Mutating a nanobody against an LprI family protein

The target was a lysozyme inhibitor LprI family protein from Herbaspirillum, possibly one domain of it: MKNSLVVLTALSIVSSLALAGNGYCDSRPSPREQQNCYQNAIESNVSLIKQNYQFLMASPKLTQQQKQQLQNDQAAWGNKVDSYCNGNLMCLYESTASRYMYLAGMASRK

The starting nanobody, numbered sequentially along its chain, was: QVQLVESGGGSVQAGGSLRLSCAASGVTFSIDAMGWFRQAPGKQREFVAAIFIRSGRAYYADSVKGRFTITRDNAKNTMYLQMDSLKPEDTAVYYCNALTVGPGLRRVDYWGQGTQVTVSS

Nothing was measured in a laboratory, so every structure and outcome here is a computed prediction.

Carrying P103L+L105Y, the binder was predicted to attach far less firmly than the starting design, which remained the parent. Both mutations lay in CDR3. The proline had rested against target Y24, whereas L103 found no steady partner. Y105 kept target Y24 and N40 but traded A41 for C37. Proline restricts the backbone, so its removal may have unsettled the loop.

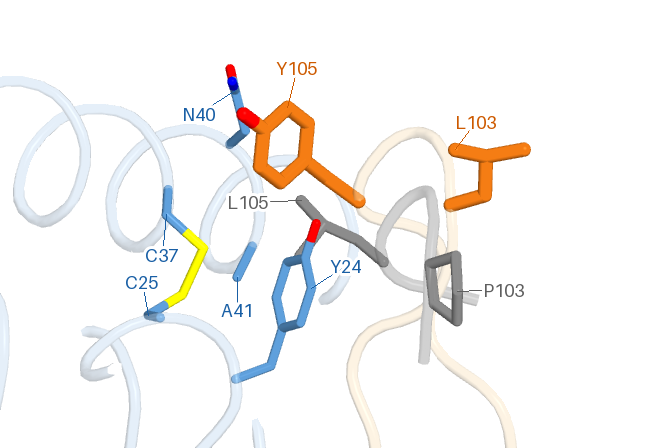
L105Y and P103L near target Y24, C37, N40 and A41, with old side chains gray, new ones orange and target residues blue. Here and below, any dashes link polar atoms that lie close in one sampled model; the discussion ignores those that don't recur across predictions.

With R57T+L105F+R107K in place, predicted binding rose, and this mutant became the parent. In CDR3, F105 kept the leucine's contacts with target Y24, N40 and A41 and added C37 and S44, plausibly because a broad ring covers more helix surface. K107 still hydrogen-bonded to target N45 but lost the bond to Y93. In CDR2, T57 only grazed target E94. No single mutation could be credited.

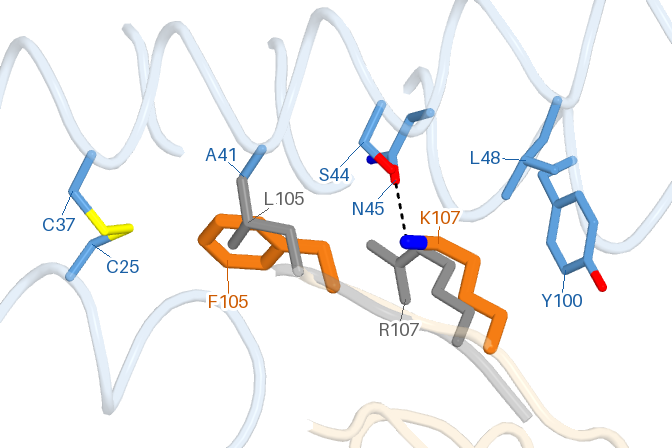
L105F and R107K beside target C37, A41, S44, N45, L48 and Y100.

Next came V101I+P103R in CDR3, which diminished predicted binding and was dropped. The larger I101 settled against target Y93, which valine had only brushed, and R103 reached target Y24, where the parent's proline had no steady contact. These gains did not explain the decline, though the proline had again been removed.

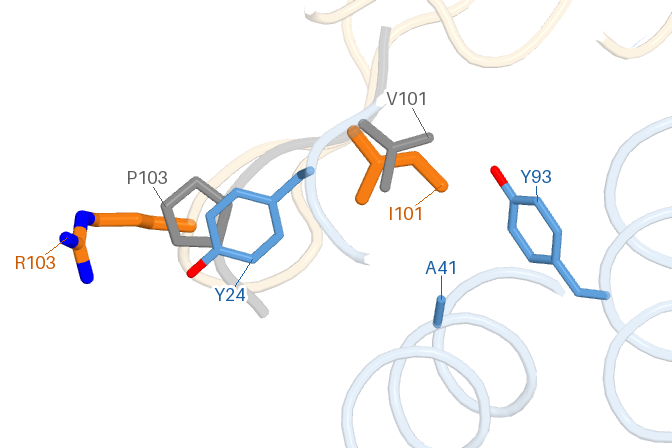
V101I and P103R near target Y24, A41 and Y93, with the old binder laid onto the new pose.

With I31L+P103D+F105Y, the modelled binder held the target much less firmly, and the parent stayed. Position 31 in CDR1 made no steady contact before or after, and D103 only skimmed target Y24. Y105 kept target N40, A41 and S44 but lost Y24 and C37. A changed CDR3 shape could have displaced the ring.

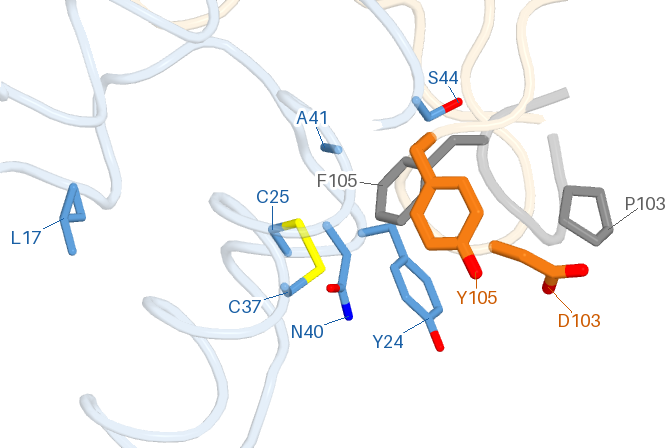
F105Y and P103D near target Y24, C37, N40, A41 and S44.

All told, F29S+N97M+D109L was predicted to bind more strongly, and it became the parent. At the base of CDR3, M97 packed against target M101, which asparagine had hardly reached. L109 gave up the aspartate's hydrogen bond to target Y100 and lay against A104. Nonpolar side chains probably suited this nonpolar patch. Position 29 in CDR1 stayed out of steady contact, while binder T57 and K107 gained hydrogen bonds to target E94 and S44, respectively.

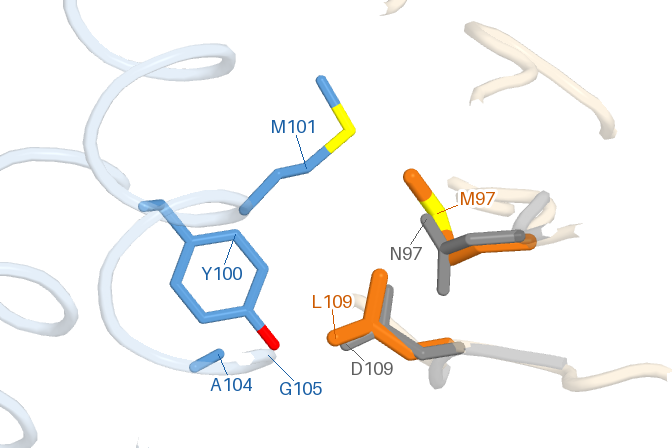
D109L and N97M facing target Y100, M101, A104 and G105.

Carrying D32N+F105G+K107Q, the binder was expected to attach about as firmly as the parent, which was retained. In CDR1, N32 preserved the aspartate's packing and hydrogen bond with target Y93, suggesting that the charge was dispensable. Q107 exchanged hydrogen bonds to target S44 and N45 for one to Y93. G105 lost nearly all the ring's packing, so either the ring was inessential or other changes compensated.

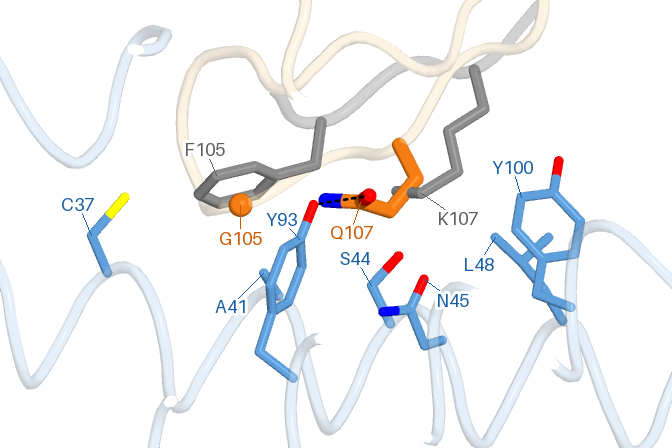
K107Q and F105G near target C37, A41, S44, N45, Y93 and Y100.

With A50D+T100V in place, computed binding rose, and both mutations were carried forward. In CDR2, the alanine had scarcely reached target M101, whereas D50 packed against it and hydrogen-bonded to target S98. A short carboxylate is a good acceptor for a serine hydroxyl. Binder Y59 also gained a bond to target S95. Position 100 in CDR3 had no steady contact either way, though an indirect contribution remained possible.

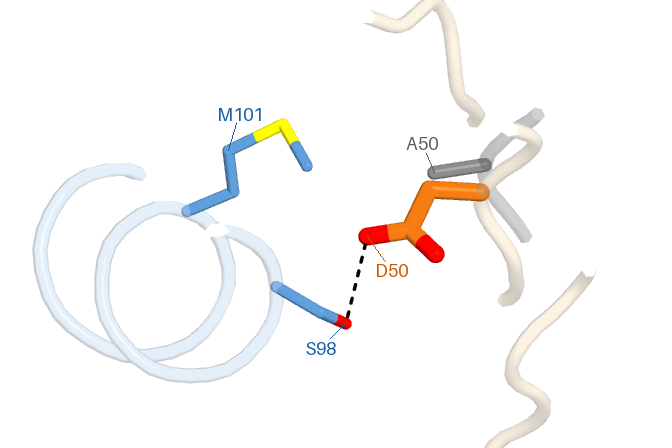
A50D opposite target S98 and M101.

The next mutant was T57K+K107H. Predicted binding was diminished, so it was set aside. K57 hydrogen-bonded to target Y84 in place of the threonine's partner, E94. H107 kept the bond to target N45 and the packing with L48 and Y100, but lost S44. A short, rigid imidazole may bridge two polar partners less easily than a flexible lysine.

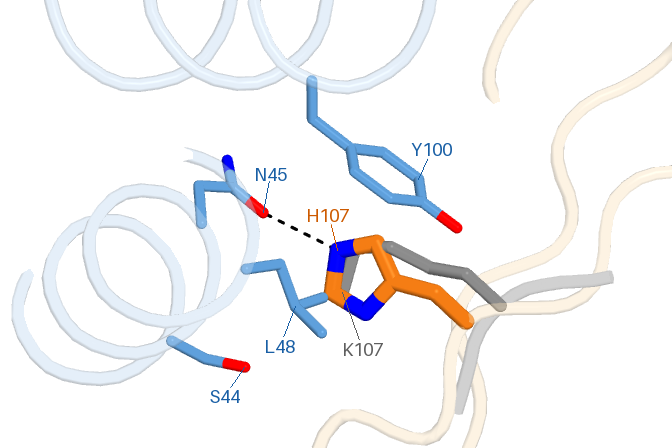
K107H beside target S44, N45, L48 and Y100.

With S29E+D32G+T57L, the binder was predicted to hold the target far less firmly, leaving the parent unchanged. Glycine at 32 lost both the packing and the hydrogen bond with target Y93. L57 lay against target E94, but had no hydroxyl to bond with it. E29, like the serine, had no steady partner. The two lost polar contacts were plausible causes.

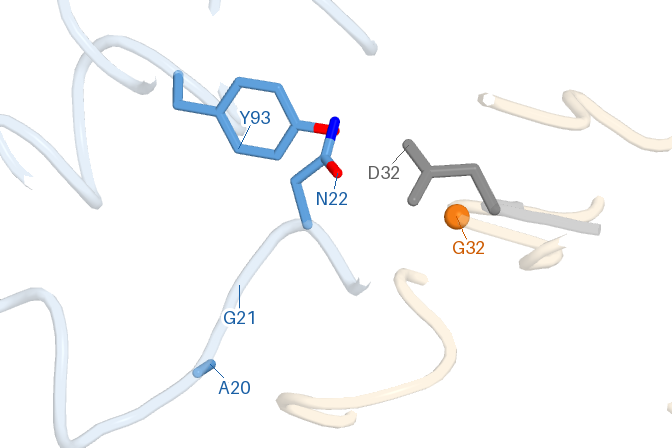
D32G near target G21, N22 and Y93.

Overall, D50A+T57S+V100P bound much more weakly in the prediction and was discarded. A50 still touched target M101 but could not hydrogen-bond to S98, while S57 preserved the bond to target E94. The binder shifted, and its F105 lost target Y24 and C37. P100 made no steady contact, like the valine, but may have bent CDR3, so the decline could not be assigned to position 50 alone.

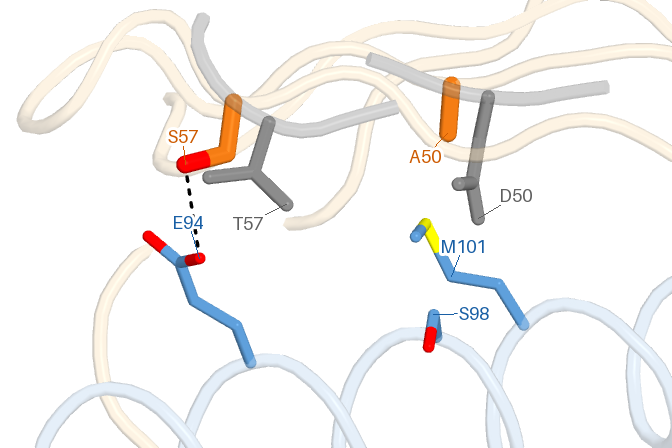
D50A and T57S near target E94, S98 and M101.

Carrying T57V+L99I, the modelled binder attached far less firmly, and the parent was kept. Valine resembles threonine in shape but lacks its hydroxyl, and the hydrogen bond to target E94 disappeared. In CDR3, I99 touched target Y100 and M101 as leucine had. Binder A33 and F52 both lost target M101, however, hinting that the different branching disturbed nearby packing.

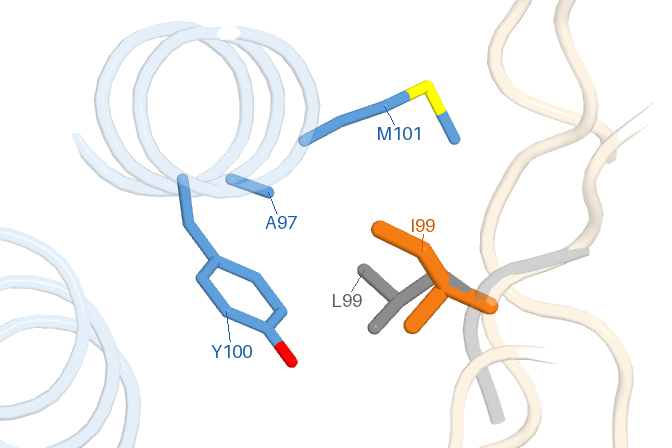
L99I facing target A97, Y100 and M101.

With D32G+Y59H+L109V in place, predicted binding fell steeply, and the mutant was dropped. It had no reliable pose, so only the parent's contacts could be read. There, D32 bonded to target Y93 and L109 touched target A104, while Y59 in CDR2 lay along target E94, S95 and S98 and hydrogen-bonded to S95. All three replacements were smaller and may have fallen short of these partners.

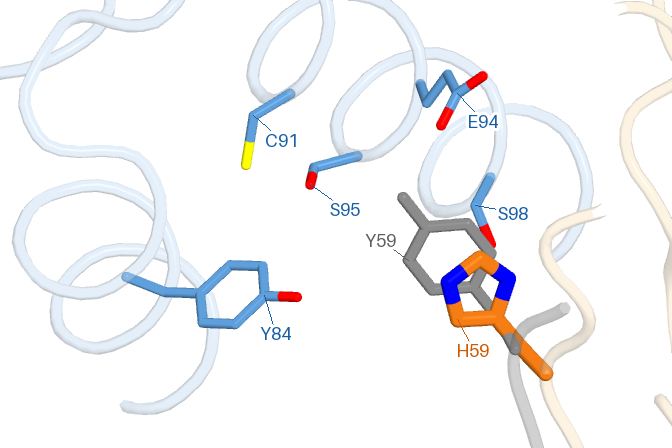
Y59H near target E94, S95 and S98.

D50K+S55Y, both in CDR2, greatly diminished predicted binding and was not kept. The new contacts were uncertain because the binder could not be placed with confidence. In the parent, D50 and S55 had hydrogen-bonded to target S98 and E94, respectively. A long, positive lysine and a bulky tyrosine may have crowded sites previously filled by small polar groups.

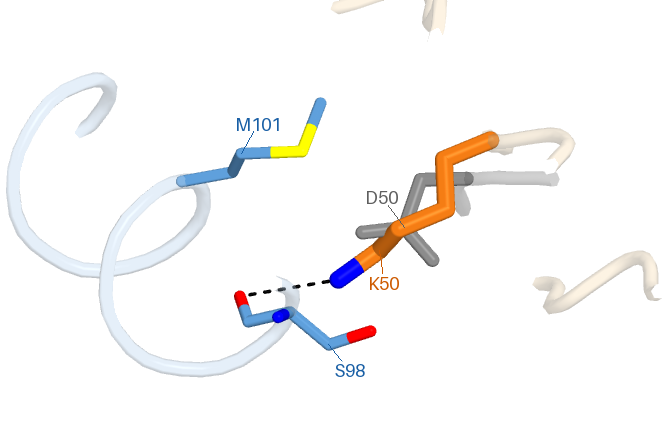
D50K opposite target S98 and M101.

With I31G+F52Y+T57S, the binder's predicted hold was far weaker, and the parent stood. No dependable pose emerged. In the parent's CDR2, F52 had packed against target E94, A97, S98 and M101, where an added hydroxyl might lack room. Serine at 57 could in principle still bond to target E94. I31 had made no steady contact, but glycine may have loosened CDR1.

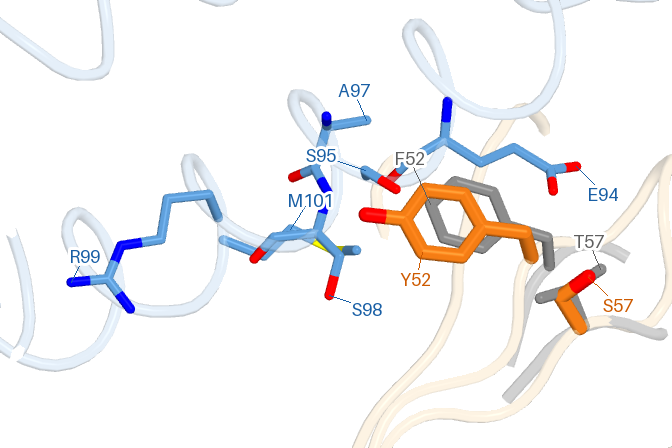
F52Y and T57S near target E94, A97, S98 and M101, with the mutant laid onto the earlier design's pose.

All told, R54Q+F105Y+L109M was predicted to bind about as well as the parent and did not replace it. Y105 kept all the phenylalanine's partners and added a hydrogen bond to target N40. M109 extended from target A104 to Y100 and M101, while position 54 in CDR2 exchanged target G23 for G21. Tyrosine at 105 was thus tolerable here, which cast more suspicion on the loss of binder P103 in the earlier tyrosine mutants.

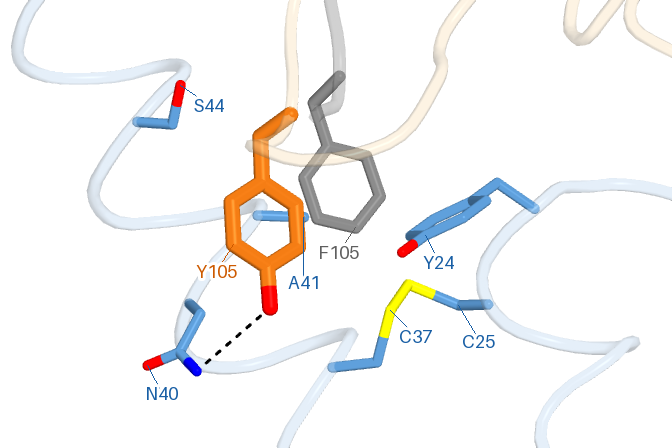
F105Y beside target Y24, C37, N40, A41 and S44.

Carrying T57R+F105L+K107R, the binder was expected to attach with roughly equal firmness, so the parent stayed. These mutations restored three starting residues. R57 now formed a salt bridge with target E94, perhaps offsetting lost packing. L105 gave up target C37 and S44, and R107 kept its bonds to target S44 and N45 but left Y100. The earlier advantage of changing these positions apparently depended on the surrounding sequence.

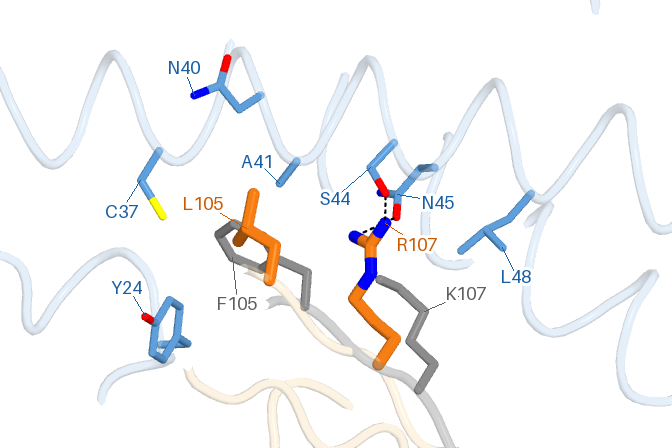
F105L and K107R near target Y24, N40, A41, S44, N45 and L48.

With D32L+D50W+K107R in place, computed binding fell sharply, and the mutant was set aside. L32 touched target Y93 but could not hydrogen-bond to it. W50 kept a bond to target S98 and spread onto Y102, yet binder Y59 lost its packing with target S98 and a bond to S95, possibly crowded by the indole. R107 lost target S44 and Y100, although arginine had been tolerated in the preceding mutant.

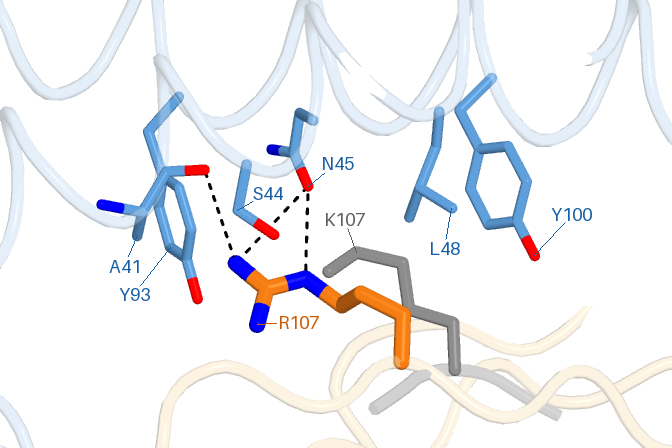
K107R near target S44, N45, L48, Y93 and Y100.

Then came F52N+S55N, which strongly diminished predicted binding and was dropped. It yielded no trustworthy pose. Asparagine at 52 would offer much less nonpolar surface to target A97 and M101 than the ring had. At 55 it could still donate a hydrogen bond, though perhaps not from the position that let serine reach target E94.

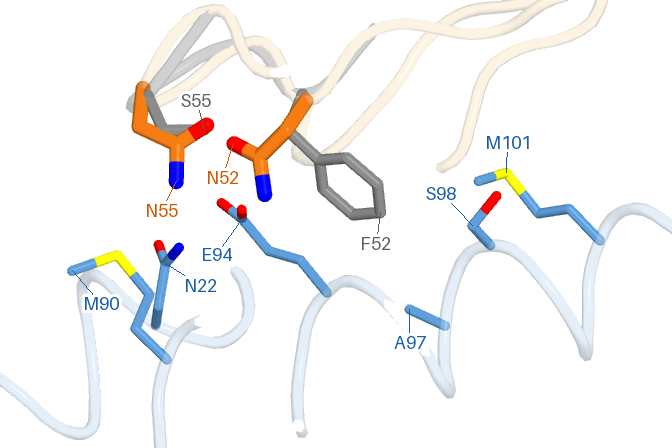
F52N and S55N near target E94, A97, S98 and M101, with the mutant laid onto the earlier design's pose.

With F52R+L109I, the binder was predicted to hold the target far less firmly, and the parent was retained. Again the pose was uncertain. Arginine would put a charge where the ring had met target A97 and M101, and isoleucine might fit target A104 differently from leucine. Every replacement of F52 had coincided with a large decline, though none was tested alone.

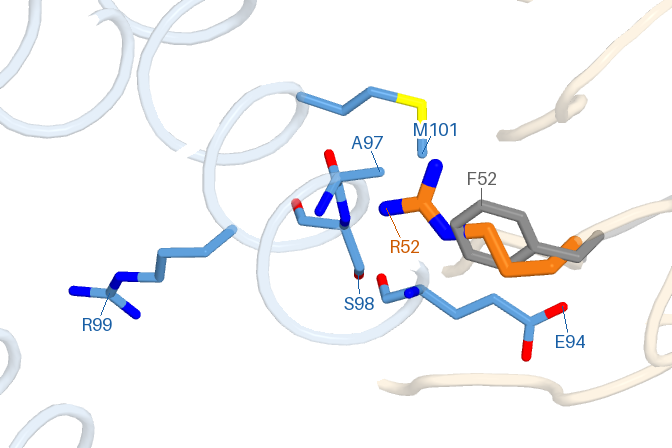
F52R near target E94, A97, S98 and M101, with the mutant laid onto the earlier design's pose.

The best design carried F29S+A50D+R57T+N97M+T100V+L105F+R107K+D109L. It had a confidently modelled interface and was predicted to bind far better than the start: QVQLVESGGGSVQAGGSLRLSCAASGVTSSIDAMGWFRQAPGKQREFVADIFIRSGTAYYADSVKGRFTITRDNAKNTMYLQMDSLKPEDTAVYYCMALVVGPGFRKVLYWGQGTQVTVSS

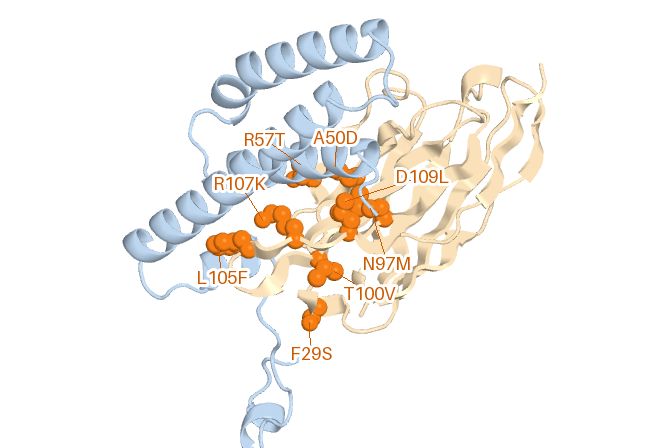
The final complex, with the target pale blue, the binder pale orange and side chains that differ from the start as orange spheres.

The predictions favored a binder that covered the target helix from Y93 to G105 with matched nonpolar and polar groups. Binder F52, M97, L99 and L109 supplied the nonpolar packing around target A97, Y100, M101 and A104. On the polar side, the favored pairings were binder D32 or N32 with target Y93, binder D50 with target S98, and binder Y59 with target S95. Target E94 was best met by hydrogen-bond donors, serine at binder position 55 and threonine or arginine at 57.

Near target S44 and N45, the predictions favored a flexible polar side chain at binder position 107, while position 105 accepted several sizes. They disfavored mutants that replaced binder F52 or P103, put bulky residues at 50 or 55, or removed the polar group at 32 or 57. Since mutations always came in groups, these preferences remained inferences, and extra contacts alone did not guarantee better predicted binding.